# Side-chain swaps in an antibody against a bacterial DUF433 protein

The antibody Fv in this series covered a patch of helices and loops on a bacterial DUF433 domain-containing protein. The helices presented a tyrosine among several acidic side chains, while the loops mixed hydrophobic, basic and acidic residues.

Target sequence: MNNLLERITLNPEVVHGKPAIRGTRILVSSILEYLAGGDSIEDILEEFKELTKEDILACLAYASKAINHQEFKVPAA

Starting antibody: VH: QVQLVQSGAEVKKPGASVKVSCKAFGYDFLDYAMHWVRQAPGQGLEWVGWIIPFSGDKRYAQKFQGRVTMTRDTSISTAYMELSRLRSDDTAVYYCARNLDYAFPLYLAYWGQGTMVTVSS VL: DIQMTQSPSSVSASVGDRVTIACQASQSTTNFLNWYQQRPGKAPQLLIYKASTLHSGVPSRFSGSGSGTDFTLTINSLQPEDFATYYCQQYKKGLLTFGGGTKLEIK

Modelled complex:
């Protein structure tokens, strides 16, 4: 059984502890912005050869989990 | 404070190669993408490519495929752009620029001072 | 490659004027459209990113708007230091493309 969340790190030494793909300096939030901007998973994988499809799916899994544990916190501005 | 310091001006003959360096200060070099952008005298900006210092992954503009090589030395926080088989229309100021966001090459927030490369017979 | 068309290529205006610069992409820019300012003899500086978000330290007289293929940069009270060339830029699928630039001349 693959645990996709194991592909995500919260290491203070990597990108100031922000959620990143393990073994990289690529942020979860950056992958989500790519997808929201209309890039396919295949487009991202062509651009970042070090990544796998499972890494991209892990970003989605992380975001899904984060939303479920987050109270409504829309910024006033 | 983020600072990008580039190597000095170069004068080259057609057919030669040039290698421009860009040393990064004031941030973790591995956390951000590095771009190269050139500007011919009196002309607009032209993107050359980017490199991800951590992985060495890179992307070049199609116009430069086969002539440009982007590398980096992570031990000295320095990025390099080498352009081969130079032509007179490669005469330009070459800038390095760091993206705004961590390792994602969307916005060019910090720029080096530029390196003038002159290609003349 | 996506083509970016800026207009006008140059504009003359007086201090205090409102100036609008247009940028049109050949394909919808579902990713992001950015604006840069380049003063004579200087490197470009990021002005606006994501079409309308001001970069840190940019005066509020600058604003950006638009979506899809049509974008504008507006300067609402032209100051002498705004004499510069302005570039739009988009990112899509790993490629960056700059517009041809708009030279803003104060007079």

Residues are numbered sequentially along each chain, not by an antibody convention, and those without a heavy-chain or light-chain label belong to the target. All structures and outcomes came from computed predictions, not measurements. Each mutant was built on, and compared with, the current lead, initially the starting antibody.

## Heavy-chain D31M + light-chain K93R

The variant with heavy-chain D31M + light-chain K93R behaved as a compromised binder in the prediction. Heavy-chain D31, in CDR-H1, had rested against V15 and formed a salt bridge with R25, while light-chain K93, in CDR-L3, had paired with D43. The mutant could not be placed reliably on the target. Methionine removed a charge suited to R25, a plausible cost, but either swap could have been responsible.

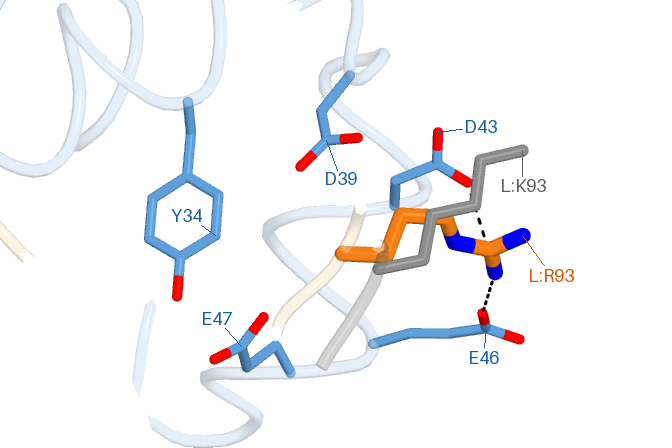
Light-chain K93R near D39, D43 and E47, with the old side chain gray, the new one orange and target residues blue. Here and below, any dashes link polar atoms that lie close in one sampled model; a bond that most other predictions lack is treated as absent in the text.

## Light-chain G94A

By the model's reckoning, light-chain G94A gave a weaker binder than the current lead. The backbone of this CDR-L3 glycine had hydrogen-bonded to E47, and with alanine the binding geometry became uncertain. The loop may have needed glycine's small size or conformational freedom.

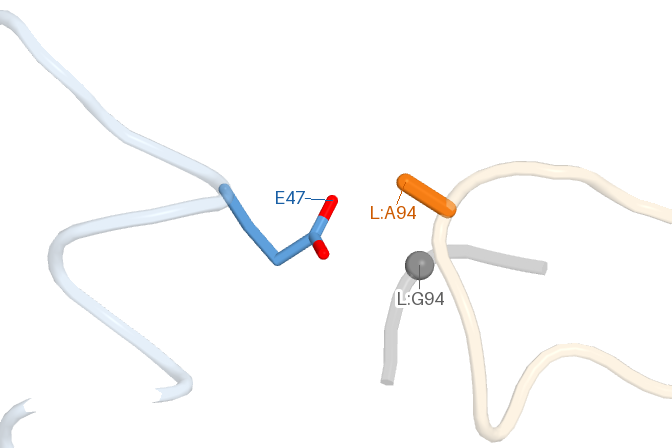
Light-chain G94A beside E47.

## Heavy-chain F104M

Once heavy-chain F104M was introduced, the predicted interaction strengthened. The CDR-H3 phenylalanine had lain against S30, Y34 and F48, and methionine kept only S30 and Y34. The contacts alone did not explain the gain, though a flexible side chain may have fitted more easily than a rigid ring. This mutant became the current lead.

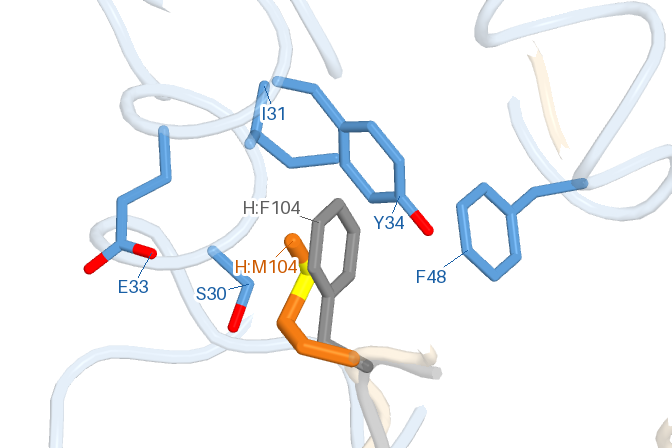
Heavy-chain F104M among S30, Y34 and F48.

## Heavy-chain M104F + light-chain K93R

The heavy-chain M104F + light-chain K93R mutant was modelled as a poorer binder. The methionine had met S30 and Y34 and the lysine had leaned on D43, but their replacements could not be located with confidence. Restoring phenylalanine undid a favorable swap, and the bulkier arginine may have added to the loss despite keeping the charge.

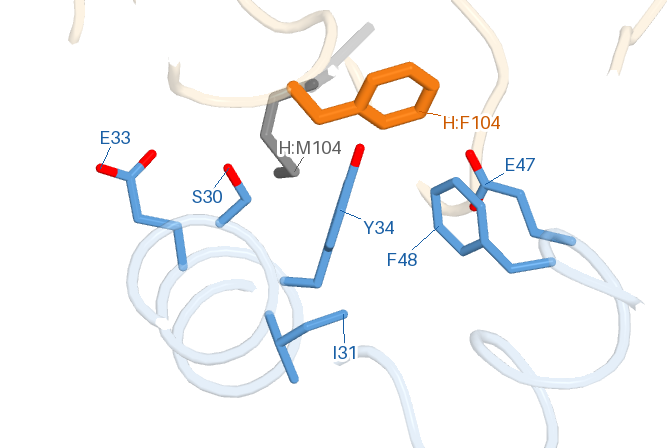
Heavy-chain M104F near S30, Y34 and F48.

## Heavy-chain F54Q + A103Q

The model judged heavy-chain F54Q + A103Q a weaker binder than the current lead. The CDR-H2 phenylalanine had covered G23, T24 and R25, whereas glutamine only grazed these and E50. In CDR-H3, the other glutamine kept alanine's contact with I26 and also reached R25. Elsewhere, heavy-chain D31 lost its contact with V15. Losing the ring's broad face probably outweighed the added reach, although the swaps were not tested separately.

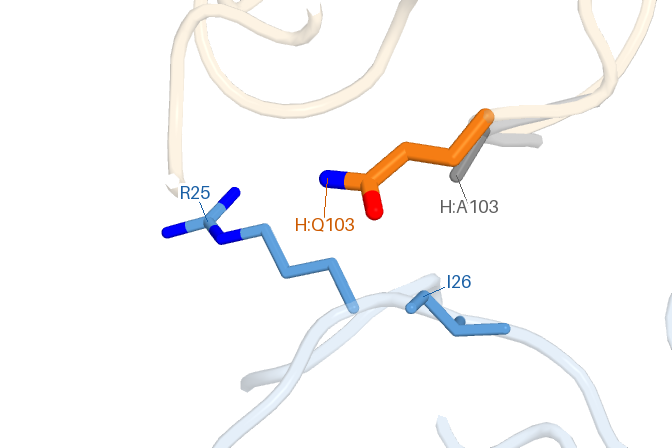
Heavy-chain A103Q beside R25 and I26.

## Heavy-chain Y102R

With heavy-chain Y102R in place, the computed interaction weakened sharply. This CDR-H3 tyrosine had nestled among V15, H16, K18 and L27, hydrogen-bonding to H16 and, through its backbone, to S30. No dependable arrangement emerged for the mutant. A long, positive side chain was probably ill suited to a partly hydrophobic patch that already held K18.

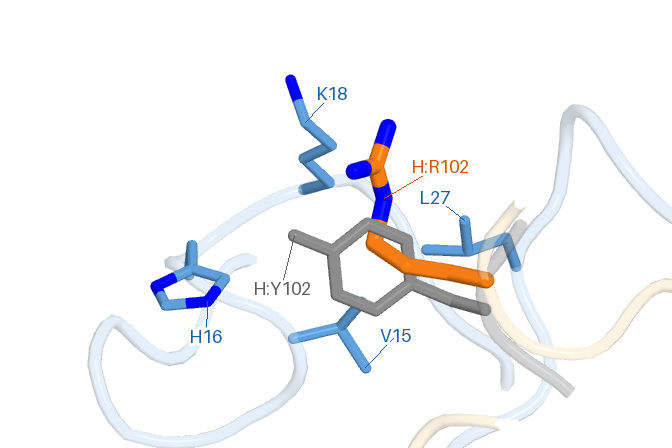
Heavy-chain Y102R among V15, H16, K18 and L27.

## Heavy-chain D28E + light-chain Y91L

Heavy-chain D28E + light-chain Y91L produced an impaired binder in the model. In CDR-H1, aspartate's salt bridge with R25 dwindled to a glancing contact with the longer glutamate. In CDR-L3, leucine still lay against Y34 but lacked tyrosine's hydrogen bond to E47. Either loss could have mattered, as keeping charge or hydrophobicity need not preserve a polar contact.

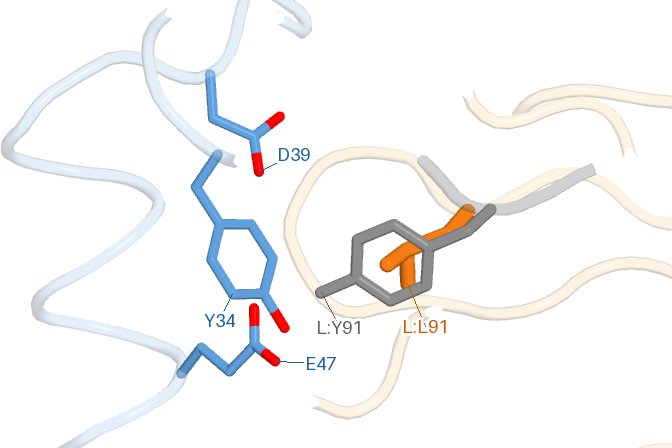
Light-chain Y91L near Y34, D39 and E47.

## Heavy-chain M104I

By the model's estimate, heavy-chain M104I gave about as good a binder as the current lead. Isoleucine held on to S30 and gave up Y34 at no evident cost. Together with the phenylalanine result, this suggested that a medium-sized, nonaromatic hydrophobe suited the position. Methionine was retained.

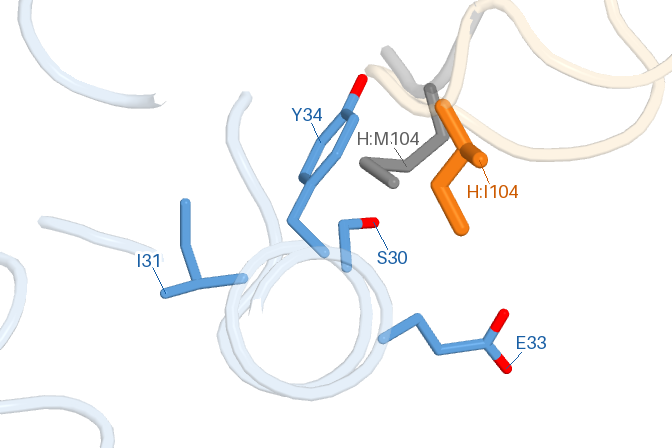
Heavy-chain M104I near S30, E33 and Y34.

## Heavy-chain S55D + light-chain T30I

After heavy-chain S55D + light-chain T30I went in, predicted binding weakened. The CDR-H2 serine had hydrogen-bonded to E50, and the CDR-L1 threonine had only brushed G37. Repulsion between the new aspartate and E50 was a reasonable suspect, but the mutant's placement was too uncertain to show it.

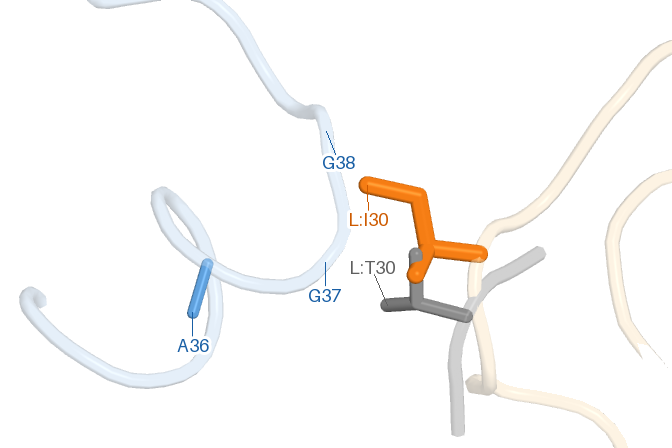
Light-chain T30I beside A36, G37 and G38.

## Heavy-chain Y102E + light-chain G94N

The mutant carrying heavy-chain Y102E + light-chain G94N behaved as a poorer binder in the calculation. It gave up the tyrosine lying among V15, H16, K18 and L27 and the glycine skimming E47, and its own contacts could not be assigned. Both swaps echoed earlier ones, putting charge at that partly hydrophobic patch and a side chain in place of the glycine, so either could have hurt.

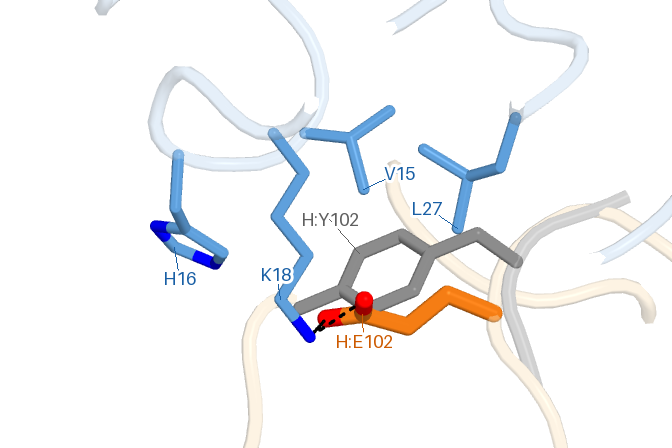
Heavy-chain Y102E among V15, H16, K18 and L27.

## Heavy-chain D31Q + D101E

As modelled, heavy-chain D31Q + D101E bound more weakly than the current lead. Glutamine still touched R25 but lost the salt bridge and the V15 contact. The CDR-H3 aspartate had had no consistent partner, whereas glutamate brought its negative charge close to E33. Heavy-chain P105 also came away from Y34. Charge matching appeared to suffer at both swapped sites.

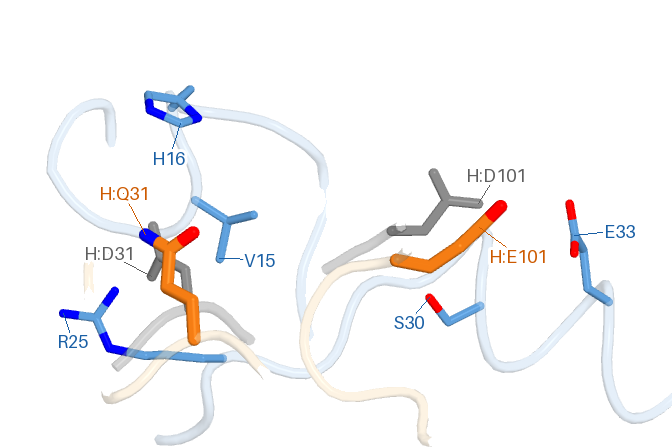
Heavy-chain D31Q + D101E with V15, R25 and E33.

## Heavy-chain W50N + F54Y

Once heavy-chain W50N + F54Y was introduced into CDR-H2, the modelled interaction weakened. Tryptophan had rested on E47, while asparagine found no lasting contact. Tyrosine stayed against T24 and R25 and hydrogen-bonded to the G23 backbone. Heavy-chain R59 also gained a hydrogen bond to the E46 backbone, and light-chain F32 met Y34. These additions may have failed to offset the lost E47 contact.

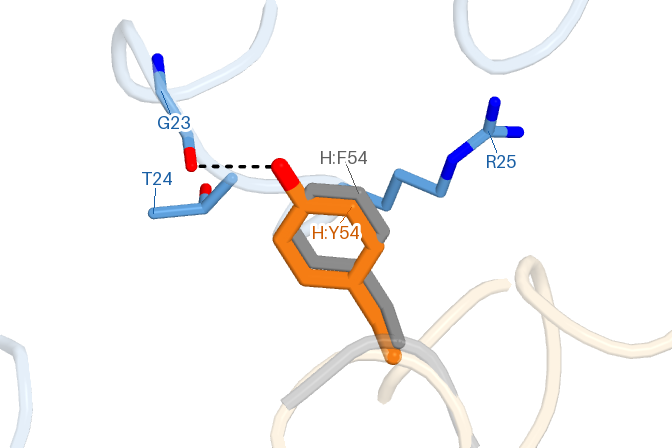
Heavy-chain F54Y beside G23, T24 and R25.

## Heavy-chain W50K + D57N

The heavy-chain W50K + D57N mutant behaved as a greatly improved binder in the prediction. Lysine replaced tryptophan's contact with E47 by a salt bridge. Also in CDR-H2, aspartate had sat close to the like-charged E50, and asparagine hydrogen-bonded to it instead.

Heavy-chain R59 gained a salt bridge with E47, light-chain T30 settled against G37, and the light-chain K93 backbone bonded to D39, while light-chain Y91 released Y34 and E47. A better charge match to this acidic surface was the likely cause, though neither swap could be credited alone. Both were carried forward.

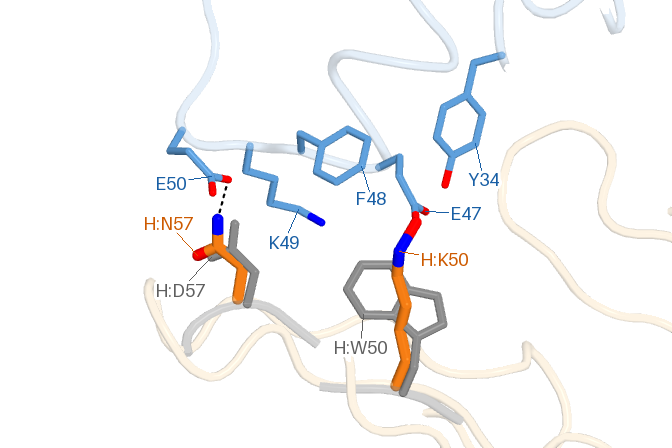
Heavy-chain W50K + D57N with E47, F48 and E50.

## Heavy-chain Y102G + Y107I

By the model's reckoning, heavy-chain Y102G + Y107I made a stronger binder than the current lead. Glycine surrendered tyrosine's contacts with V15 and H16 and its hydrogen bond, by then to K18, and only skimmed K18, L27 and S29. Heavy-chain position 107, also in CDR-H3, made no persistent contact before or after. Heavy-chain D31 gained a hydrogen bond to the V15 backbone.

The contacts explained little of the gain. Unlike arginine or glutamate, glycine added no charge and may have let the loop relax, but isoleucine could also have acted indirectly. This mutant became the current lead.

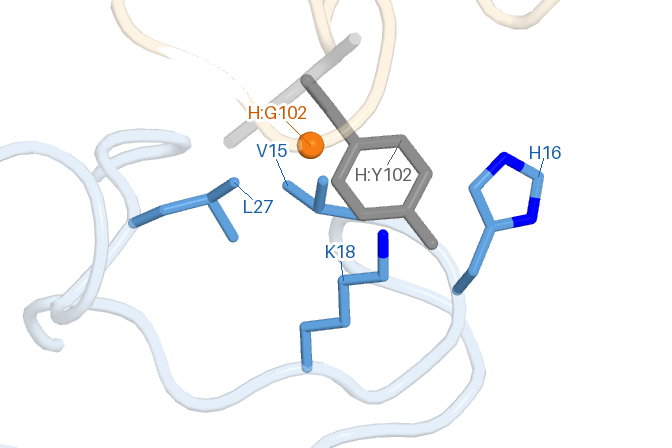
Heavy-chain Y102G among V15, H16, K18 and L27.

## Heavy-chain S55E + L106W

With heavy-chain S55E + L106W introduced, the predicted interaction weakened greatly. Glutamate reached I26 and hydrogen-bonded to the R25 backbone, but set a negative charge against E50, serine's former partner. In CDR-H3, tryptophan kept leucine's contact with Y34 and added E33.

Elsewhere, heavy-chain K50, N57 and R59 gained contacts with Y34, F48 and D39, respectively. Heavy-chain D31 and A103 lost their hydrogen bonds to V15 and S30, and heavy-chain F54 left G23. Repulsion, added bulk or both may have shifted the interface unfavorably.

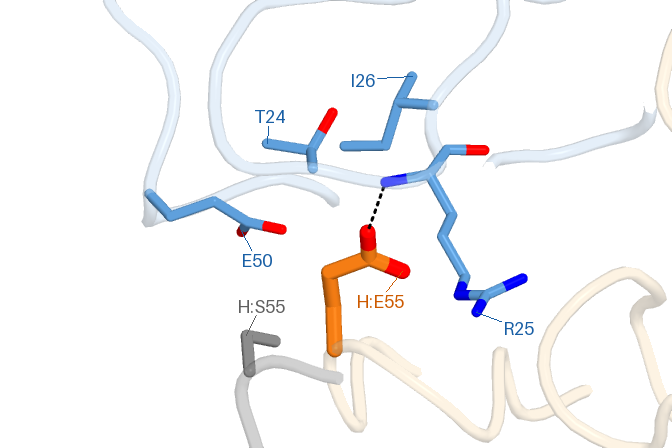
Heavy-chain S55E near R25, I26 and E50.

## The resulting antibody

The best design carried heavy-chain W50K + D57N + Y102G + F104M + Y107I and an unchanged light chain. It was predicted to bind far better than the start, with a confidently modelled interface.

Final sequence: VH: QVQLVQSGAEVKKPGASVKVSCKAFGYDFLDYAMHWVRQAPGQGLEWVGKIIPFSGNKRYAQKFQGRVTMTRDTSISTAYMELSRLRSDDTAVYYCARNLDGAMPLILAYWGQGTMVTVSS VL: DIQMTQSPSSVSASVGDRVTIACQASQSTTNFLNWYQQRPGKAPQLLIYKASTLHSGVPSRFSGSGSGTDFTLTINSLQPEDFATYYCQQYKKGLLTFGGGTKLEIK

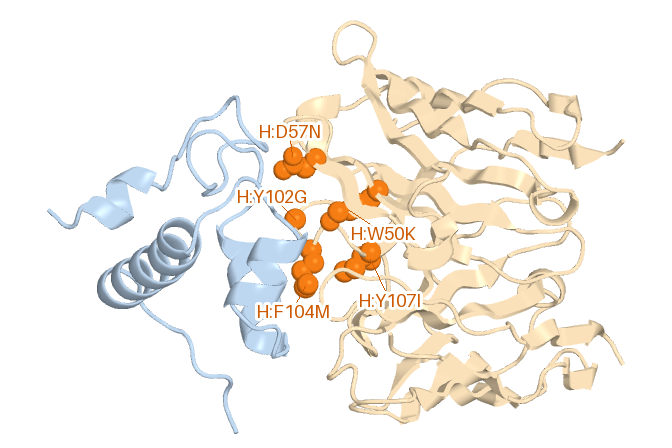
The whole final complex, with the target pale blue, the antibody pale orange and side chains that differ from the start as orange spheres.

## What this target wants from a binder

The predictions favored positive or neutral polar partners for the target's acids: heavy-chain K50 and R59 at E47, heavy-chain S55 and N57 at E50, and light-chain K50, K92 and K93 at E33, D39 and D43. Around R25, they favored aspartates at heavy-chain positions 28 and 31, with phenylalanine at heavy-chain position 54.

Near Y34, they preferred methionine or isoleucine to phenylalanine at heavy-chain position 104, with heavy-chain P105 and L106 and light-chain F32 completing the hydrophobic cover. Glycine suited light-chain position 94 and, alongside heavy-chain Y107I, heavy-chain position 102.

The clearest swaps to avoid were heavy-chain Y102R and light-chain G94A. On the less direct evidence of paired swaps, the predictions also disfavored acids near E50 or E33, arginine at light-chain position 93, and the loss of salt bridges to R25.